Interviewer: What is the target, and where does the binder sit?

Designer: It is a TetR family transcriptional regulator. The site is mostly helical, mixing hydrophobic and charged side chains. Every structure and binding change here comes from a computational assessment of predicted interfaces, not from measurement.

Interviewer: The target sequence is: MQQETKSRDTKGDIHRAALELFSSQGYEKTSLREIAEQVGITKASLYYHYSSKQDLLKAIIGTFFDDLYAMFQRVDTVPWSPEAERELLAAYLDVVITHRATGPTVLRDIAAVLAAFGDDLGELIERSRRFQLWLAGPDPSPRDRVIATAAVEVVGAVFSAGLEPAQLSDAEFHQTLLEAATAVLTGRRNVPS

The starting minibinder, 63 residues long, is: MRSRFSRRQLERILEKLENHPEYRAYRRRFDRNGGPVGFSRFVRLFPRILEDILDEEDREDDD

Co-folded model of the target and the binder:
């Protein structure tokens, strides 16, 4: 188990070290040498896996972007309903929590991400914007849009500094945030006119 | 997905982004707070900044 994981997971060790350094000091200030040192490998060994810092960034962030694309594609084909809204909100939250270590790097160093991903970043951000609008429901009032924005802020709390769920499992954290975001959205539908 | 940016265009976009006042202010707030301030604001902010930059690039290329 641990030996199996460790023997096959040098790339995983590199990714974790890179994310720690990117998050603490920023992408630009982080060198491949620092990453190699933190992993306990030579710079040459790191180059065997990744030919540049940009290639490493692509590898780390690529799975996060793939999961977001898959989630957002459902918005294109699923008509809005209260049930669909809850299901897609839960799916979105699952992606965000799964990739919570990667999110701060993307959100801090968006220029480096743009350099690495080009048009794919622009398209992903546009799909994220369409999802936020979809959460407001069909023909939304200005109030509905504000409430949908608030629900997205609850999801975004995953990336907030100081939100450390040390006492919660990942499943409990997911459930807690889903309940909070759902309450925001369903409260809009239950408010007396 | 087919890239819309030539390499030269992307380089100009990145330079304008790194010097963009709202992007720089966003980065300073992020560093100060150890994370994004207002996730939904970020989702709206960056597309607007990028759109402004792209509109400028289109004028420079066409005019």
């Amino acid at each position: 188990m641990q030996q199996e994981t460790k023997s096959r997971d040098t790339k995983g060790d590199i990714h974790r070290a890179a994310l720690e350094l990117f998050s603490s000091q920023g992408y630009e200030k982080t060198s491949l040498r620092e990453i190699a040192e933190q992993v306990g490998i030579t710079k040459a060994s790191l180059y065997y896996h990744y030919s540049s810092k940009q290639d490493l960034l692509k590898a780390i962030i690529g799975t996060f972007f793939d999961d977001l694309y898959a989630m957002f594609q459902r918005v294109d084909t699923v008509p809005w309903s209260p049930e669909a809204e809850r299901e897609l909100l839960a799916a979105y939250l699952d992606v965000v929590i799964t990739h919570r270590a990667t999110g701060p790097t993307v959100l801090r160093d968006i220029a480096a991400v743009l350099a690495a991903f080009g048009d794919d970043l622009g398209e992903l951000i546009e799909r994220s914007r369409r999802f936020q609008l979809w959460l407001a429901g069909p023909d939304p009032s200005p109030r509905d849009r504000v409430i949908a924005t608030a629900a997205v802020e609850v999801v975004g709390a995953v990336f907030s500094a100081g939100l450390e769920p040390a006492q919660l499992s990942d499943a409990e954290f997911h459930q807690t945030l889903l309940e909070a975001a759902t309450a925001v959205l369903t409260g809009r539908r239950n408010v007396p006119s | 997905m087919r890239s819309r940016f030539s390499r030269r265009q992307l380089e100009r976009i990145l330079e304008k982004l790194e010097n963009h006042p709202e992007y720089r202010a966003y980065r300073r707030r992020f560093d100060r707070n150890g994370g994004p301030v207002g996730f939904s604001r970020f989702v709206r902010l960056f597309p607007r900044i990028l759109e402004d930059i792209l509109d400028e690039e289109d004028r420079e290329d066409d005019d």

What does the first replacement, G35K, do?

Designer: Binder Gly35, in a loop, grazes target Phe159 and Ala161. Lysine is expected to hurt. The variant cannot be placed reliably, so the cause is uncertain, but the loop may need glycine's flexibility or small size.

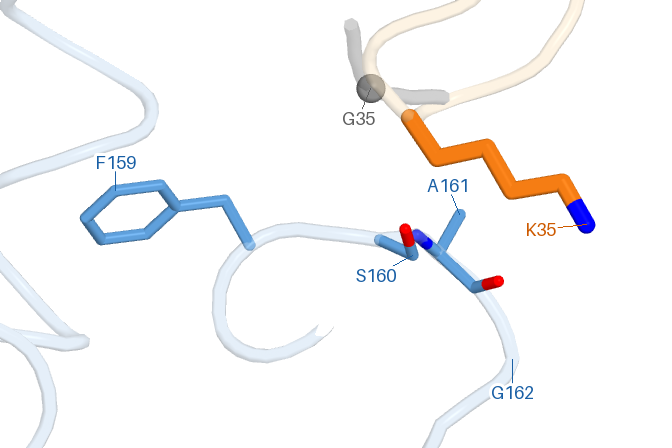
G35K laid onto the earlier pose near target Phe159, Ser160 and Ala161, with the old residue gray, the new one orange and target residues blue. These views use one predicted model apiece and draw its polar contacts as dashes; a bond that most other predictions lack is treated as absent in the text.

Interviewer: What about L10V, in helix 1?

Designer: Binder Leu10 lightly touches target Leu114 and Ala115. Predicted binding is reduced, and no dependable binding arrangement emerges. Valine is shorter and less suited to helices, and either could matter.

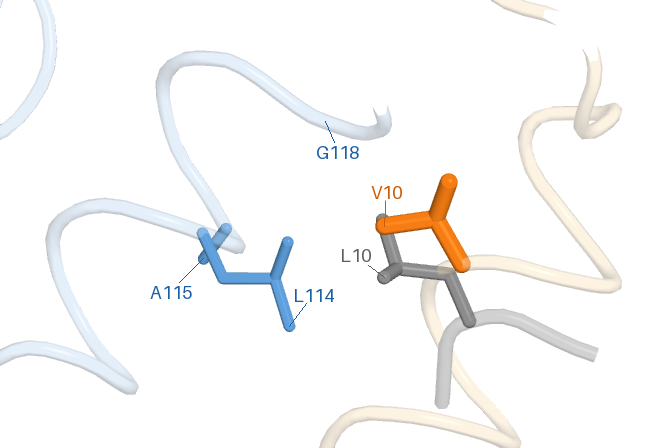
L10V beside target Leu114, Ala115 and Gly118.

Interviewer: And P47A, in helix 3?

Designer: Binder Pro47 rests against target Ile125. Alanine is favored by the calculation, making this the current lead. It only brushes Ile125, while binder Leu10 settles against target Leu114. Removing proline probably allows a more regular helix.

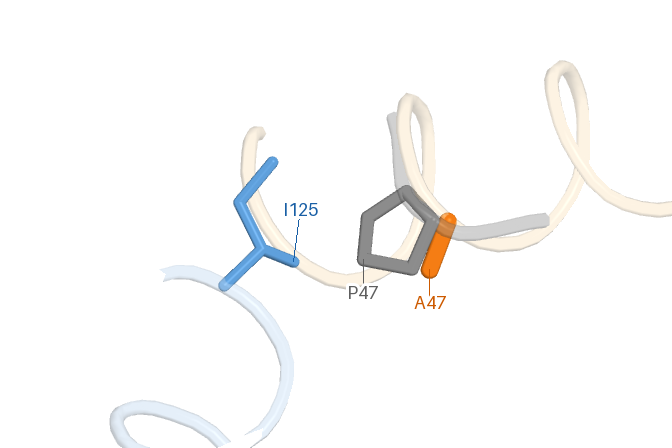
P47A beside target Ile125.

Interviewer: How does P36E fare on that lead?

Designer: The binder's loop residue Pro36 lies against target Leu107 and Phe159. The replacement is disfavored by the calculation. Glutamate just reaches target Ser160, and binder Phe30 loses target Pro104, though binder Phe5 gains target Gly118. The lost hydrophobic contact apparently goes uncompensated here.

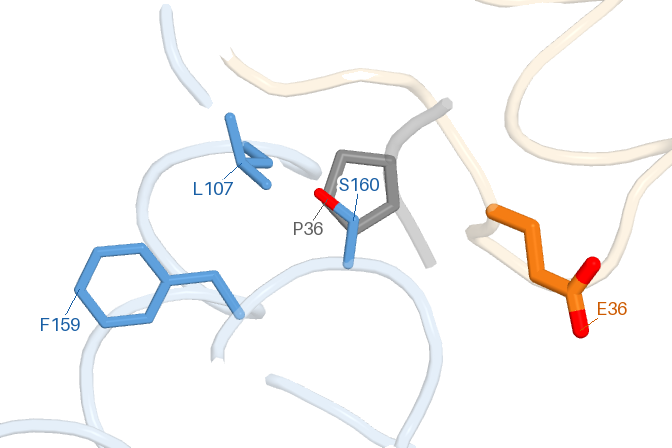
P36E with target Leu107, Phe159 and Ser160.

Interviewer: What happens with L10Y?

Designer: Binder Leu10 now contacts target Leu114. Tyrosine is predicted to be damaging. It meets target Gly118 instead, and binder Arg4 and Phe5 lose backbone hydrogen bonds to target Asp119. With valine also disfavored, this position seems to suit leucine's size and shape.

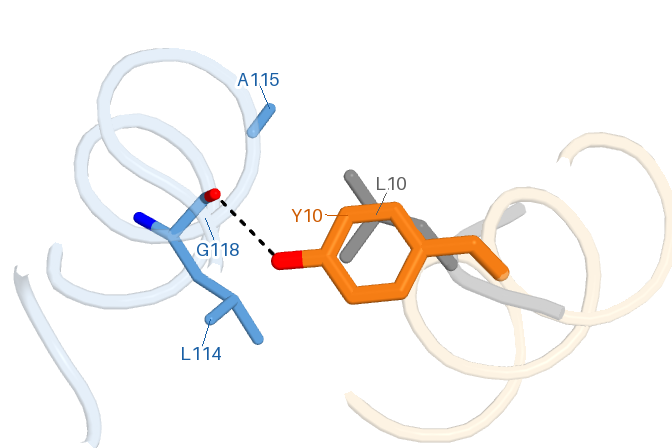
L10Y near target Leu114, Ala115 and Gly118.

Interviewer: And L14V, further along helix 1?

Designer: Binder Leu14 sits against target Ala111, Leu114 and Ala115. Valine is expected to help and joins P47A in the current lead. It keeps Leu114 and Ala115. Binder Leu10 gains target Gly118 and binder Arg27 forms a salt bridge with target Glu28, while binder Arg4 loosens against target Asp119. A smaller side chain may let the helix seat better.

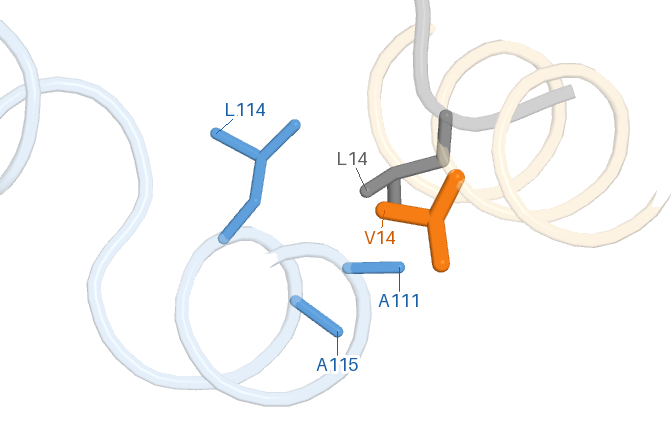
L14V with target Ala111, Leu114 and Ala115.

Interviewer: What does the charge reversal E51R do?

Designer: Binder Glu51, in helix 3, has no lasting target contact. Predicted binding is essentially unchanged, so the current lead stays. Arginine approaches the like-charged target Arg129, and the binder's Arg27 salt bridge disappears, but binder Leu17 gains target Ile110. These effects may cancel.

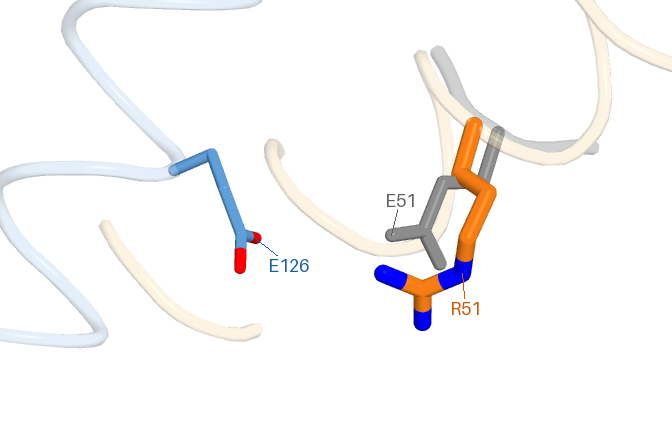
E51R near target Glu126, with the old binder laid onto the new pose.

Interviewer: And F42Y, in the same helix?

Designer: Binder Phe42 leans on target Leu107 and Ile110. Tyrosine is predicted to be tolerated, without gain, and is not kept. It makes no persistent target contact, and the binder's Arg27 salt bridge goes too. The contacts do not explain the neutral result.

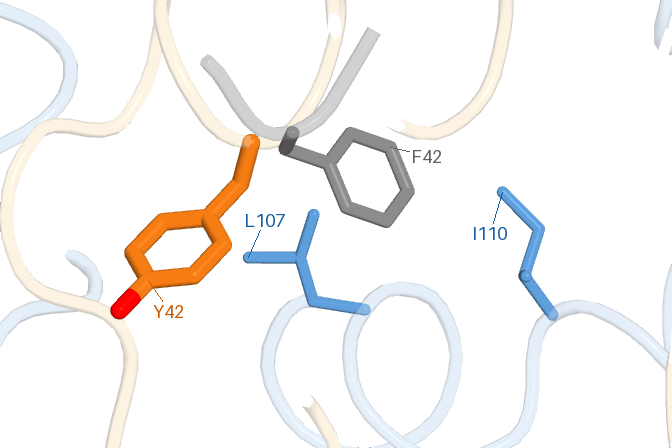
F42Y beside target Leu107 and Ile110.

Interviewer: The next round combines F30E, G38E and F46L. What follows?

Designer: Binder Phe30, in helix 2, covers target Pro104, Leu107 and Arg108. The binder's loop residue Gly38 skims target Glu153, and its Phe46, in helix 3, meets target Ile110. Predicted binding is greatly reduced, with no trustworthy placement. Putting a charge against a largely nonpolar patch is a plausible cause, but no replacement is isolated.

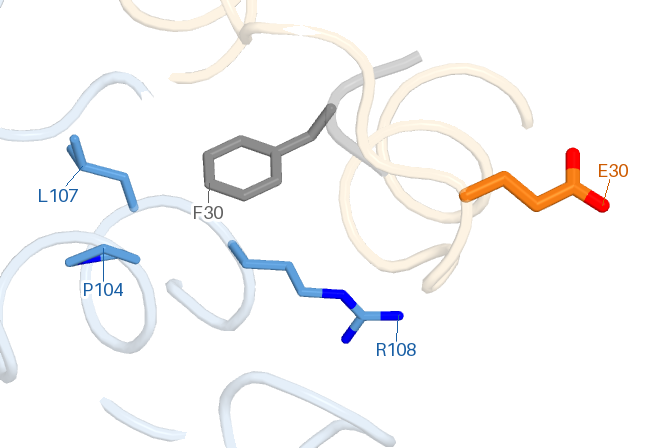
F30E laid onto the earlier pose, with target Pro104, Leu107 and Arg108.

Interviewer: What about L17R, F30M and D31K together?

Designer: Binder Leu17, in helix 1, touches target Ala111. In helix 2, binder Phe30 covers the same patch as before, and Asp31 forms a salt bridge with target Arg108. The set is strongly disfavored by the calculation, and its position on the target is uncertain. Lysine could repel Arg108, arginine could disturb a nonpolar contact, and methionine lacks the ring, but their shares are unknown.

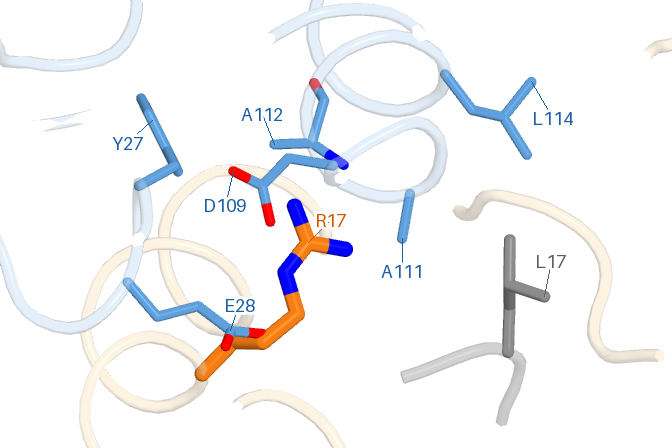
L17R laid onto the earlier pose, near target Glu28, Asp109, Ala111 and Leu114.

Interviewer: And R8A, P36E and L54F?

Designer: Binder Arg8, in helix 1, and Leu54, in helix 3, make no regular target contact, while Pro36 touches target Leu107. The combination is predicted to be advantageous and becomes the current lead. Binder Ala8 stays out of contact, Glu36 hydrogen-bonds to target Ser160, and Phe54 reaches target Leu114 and Asp119. Binder Arg4 gains a salt bridge with Asp119 and binder Ile13 meets Leu114, although binder Tyr23 loses target Ala111 and binder Leu10 loses target Gly118. Since P36E alone is disfavored on an earlier lead, the new ring may be contributing, but this round cannot assign credit.

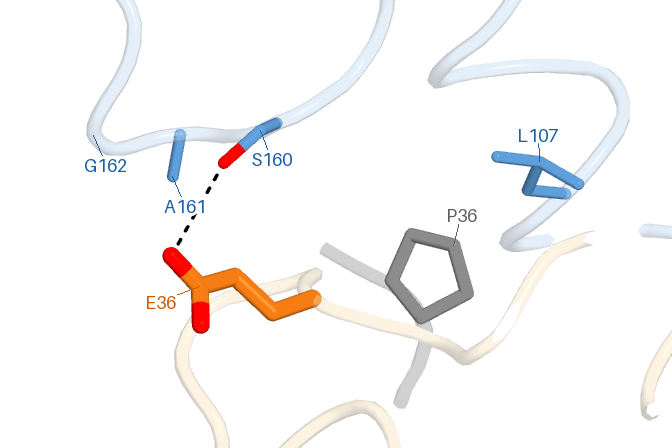
P36E with target Leu107, Ser160, Ala161 and Gly162.

Interviewer: How does Y26N, in helix 2, compare?

Designer: Binder Tyr26 hydrogen-bonds to the backbone of target Leu107. Asparagine is expected to hurt badly. It has no stable target contact, probably because it is too short. Despite some gains elsewhere, the binder's Arg4 salt bridge breaks, and binder Phe39 loses target Tyr92 and its backbone hydrogen bond to target Glu153.

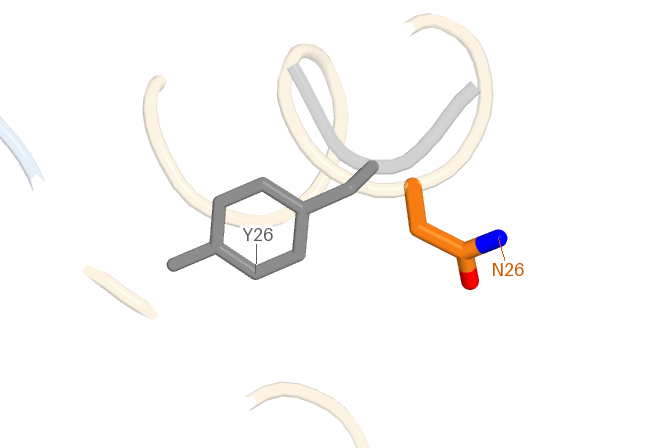
Y26N with the old binder laid onto the new pose and no target residue near enough to draw.

Interviewer: What of R12K, E18R and Y26K?

Designer: In helix 1, binder Arg12 has no consistent target partner and Glu18 grazes target Ala111. Binder Tyr26 holds its hydrogen bond to target Leu107. The set is predicted to be severely damaging. Neither lysine engages the target. Binder Arg18 rests on Ala111 and pairs with target Glu28, and binder Arg27 pairs with target Asp109, but binder Arg4 and Ile13 lose their contacts. Both rounds that remove Tyr26 fare poorly, suggesting that new salt bridges do not make up for it, though the other replacements may contribute.

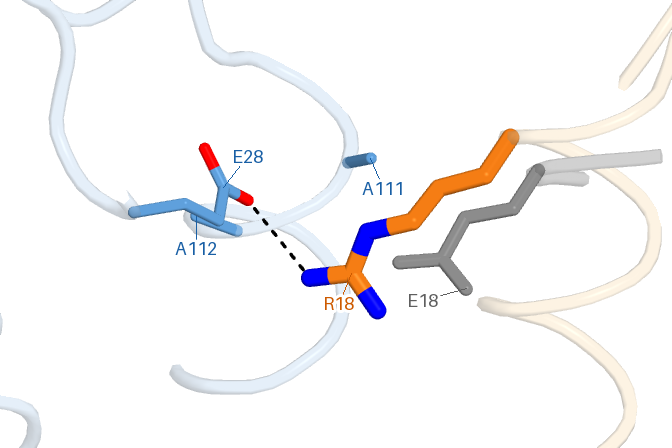
E18R with target Glu28, Ala111 and Ala112.

Interviewer: And V43R, in helix 3?

Designer: Binder Val43 nestles against target Ser128, Arg129 and Gln132. Predicted binding is reduced. Arginine hydrogen-bonds to Gln132 but brings its charge near Arg129, while binder Phe39 loses target Tyr92 and binder Phe46 loses target Ile125. Repulsion and bulk likely outweigh the new bond.

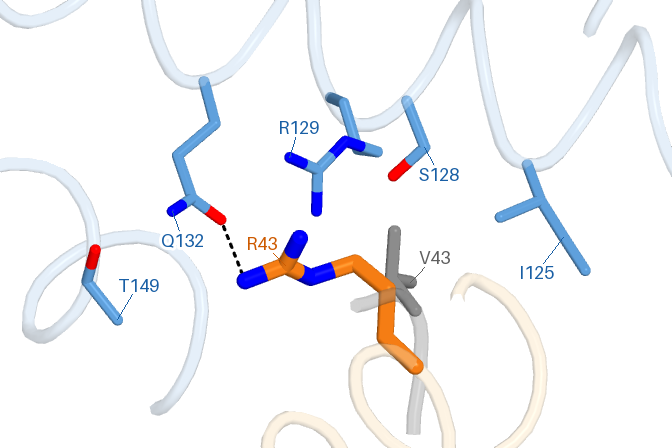
V43R among target Ile125, Ser128, Arg129 and Gln132.

Interviewer: What do I13L, E36K and V37K do?

Designer: Binder Ile13, in helix 1, contacts target Leu114. In the binder's loop, Glu36 hydrogen-bonds to target Ser160 and Val37 touches target Leu107. The combination is heavily disfavored by the calculation, and no reliable complex emerges. Adjacent lysines may disrupt the loop's contacts, though I13L cannot be excluded.

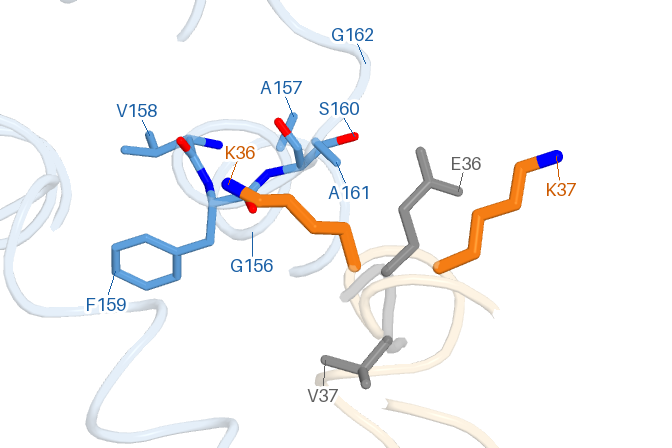
E36K and V37K laid onto the earlier pose, near target Phe159, Ser160 and Ala161.

Interviewer: Which design is best overall?

Designer: The one carrying R8A, L14V, P36E, P47A and L54F. Its predicted binding is greatly improved over the start, and its interface is modelled with confidence. Its sequence is: MRSRFSRAQLERIVEKLENHPEYRAYRRRFDRNGGEVGFSRFVRLFARILEDIFDEEDREDDD

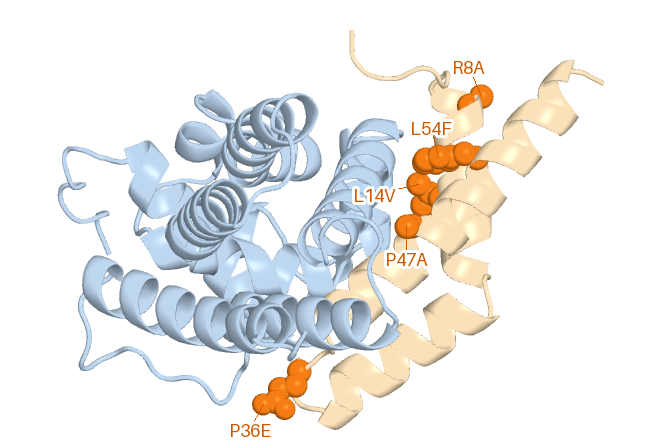
The final complex, with the target pale blue, the binder pale orange and side chains that differ from the start as orange spheres.

Interviewer: So what does this target want from a binder?

Designer: The predictions favor a broad hydrophobic face. Binder Ile13, Val14, Leu17, Leu50 and Phe54 gather around target Leu114. Binder Tyr23, Phe30, Val37, Phe42 and Phe46 cover the patch at target Leu107 and Ile110, and binder Phe39 meets target Tyr92, Val152 and Gly156. Polar links run from binder Tyr26 to the target's Leu107 backbone, Arg4 to target Asp119, Glu36 to target Ser160, and the Phe39 and Ser40 backbone to target Glu153.

Among the binder residues compared, the predictions favor leucine at 10, valine at 14 and 43, tyrosine at 26, glycine at 35 and alanine at 47. Glutamate at 36 is favored only alongside R8A and L54F. They disfavor losing Tyr26, placing arginine at 43 beside target Arg129, and combinations that put charges at the binder's hydrophobic positions 17, 30 or 37.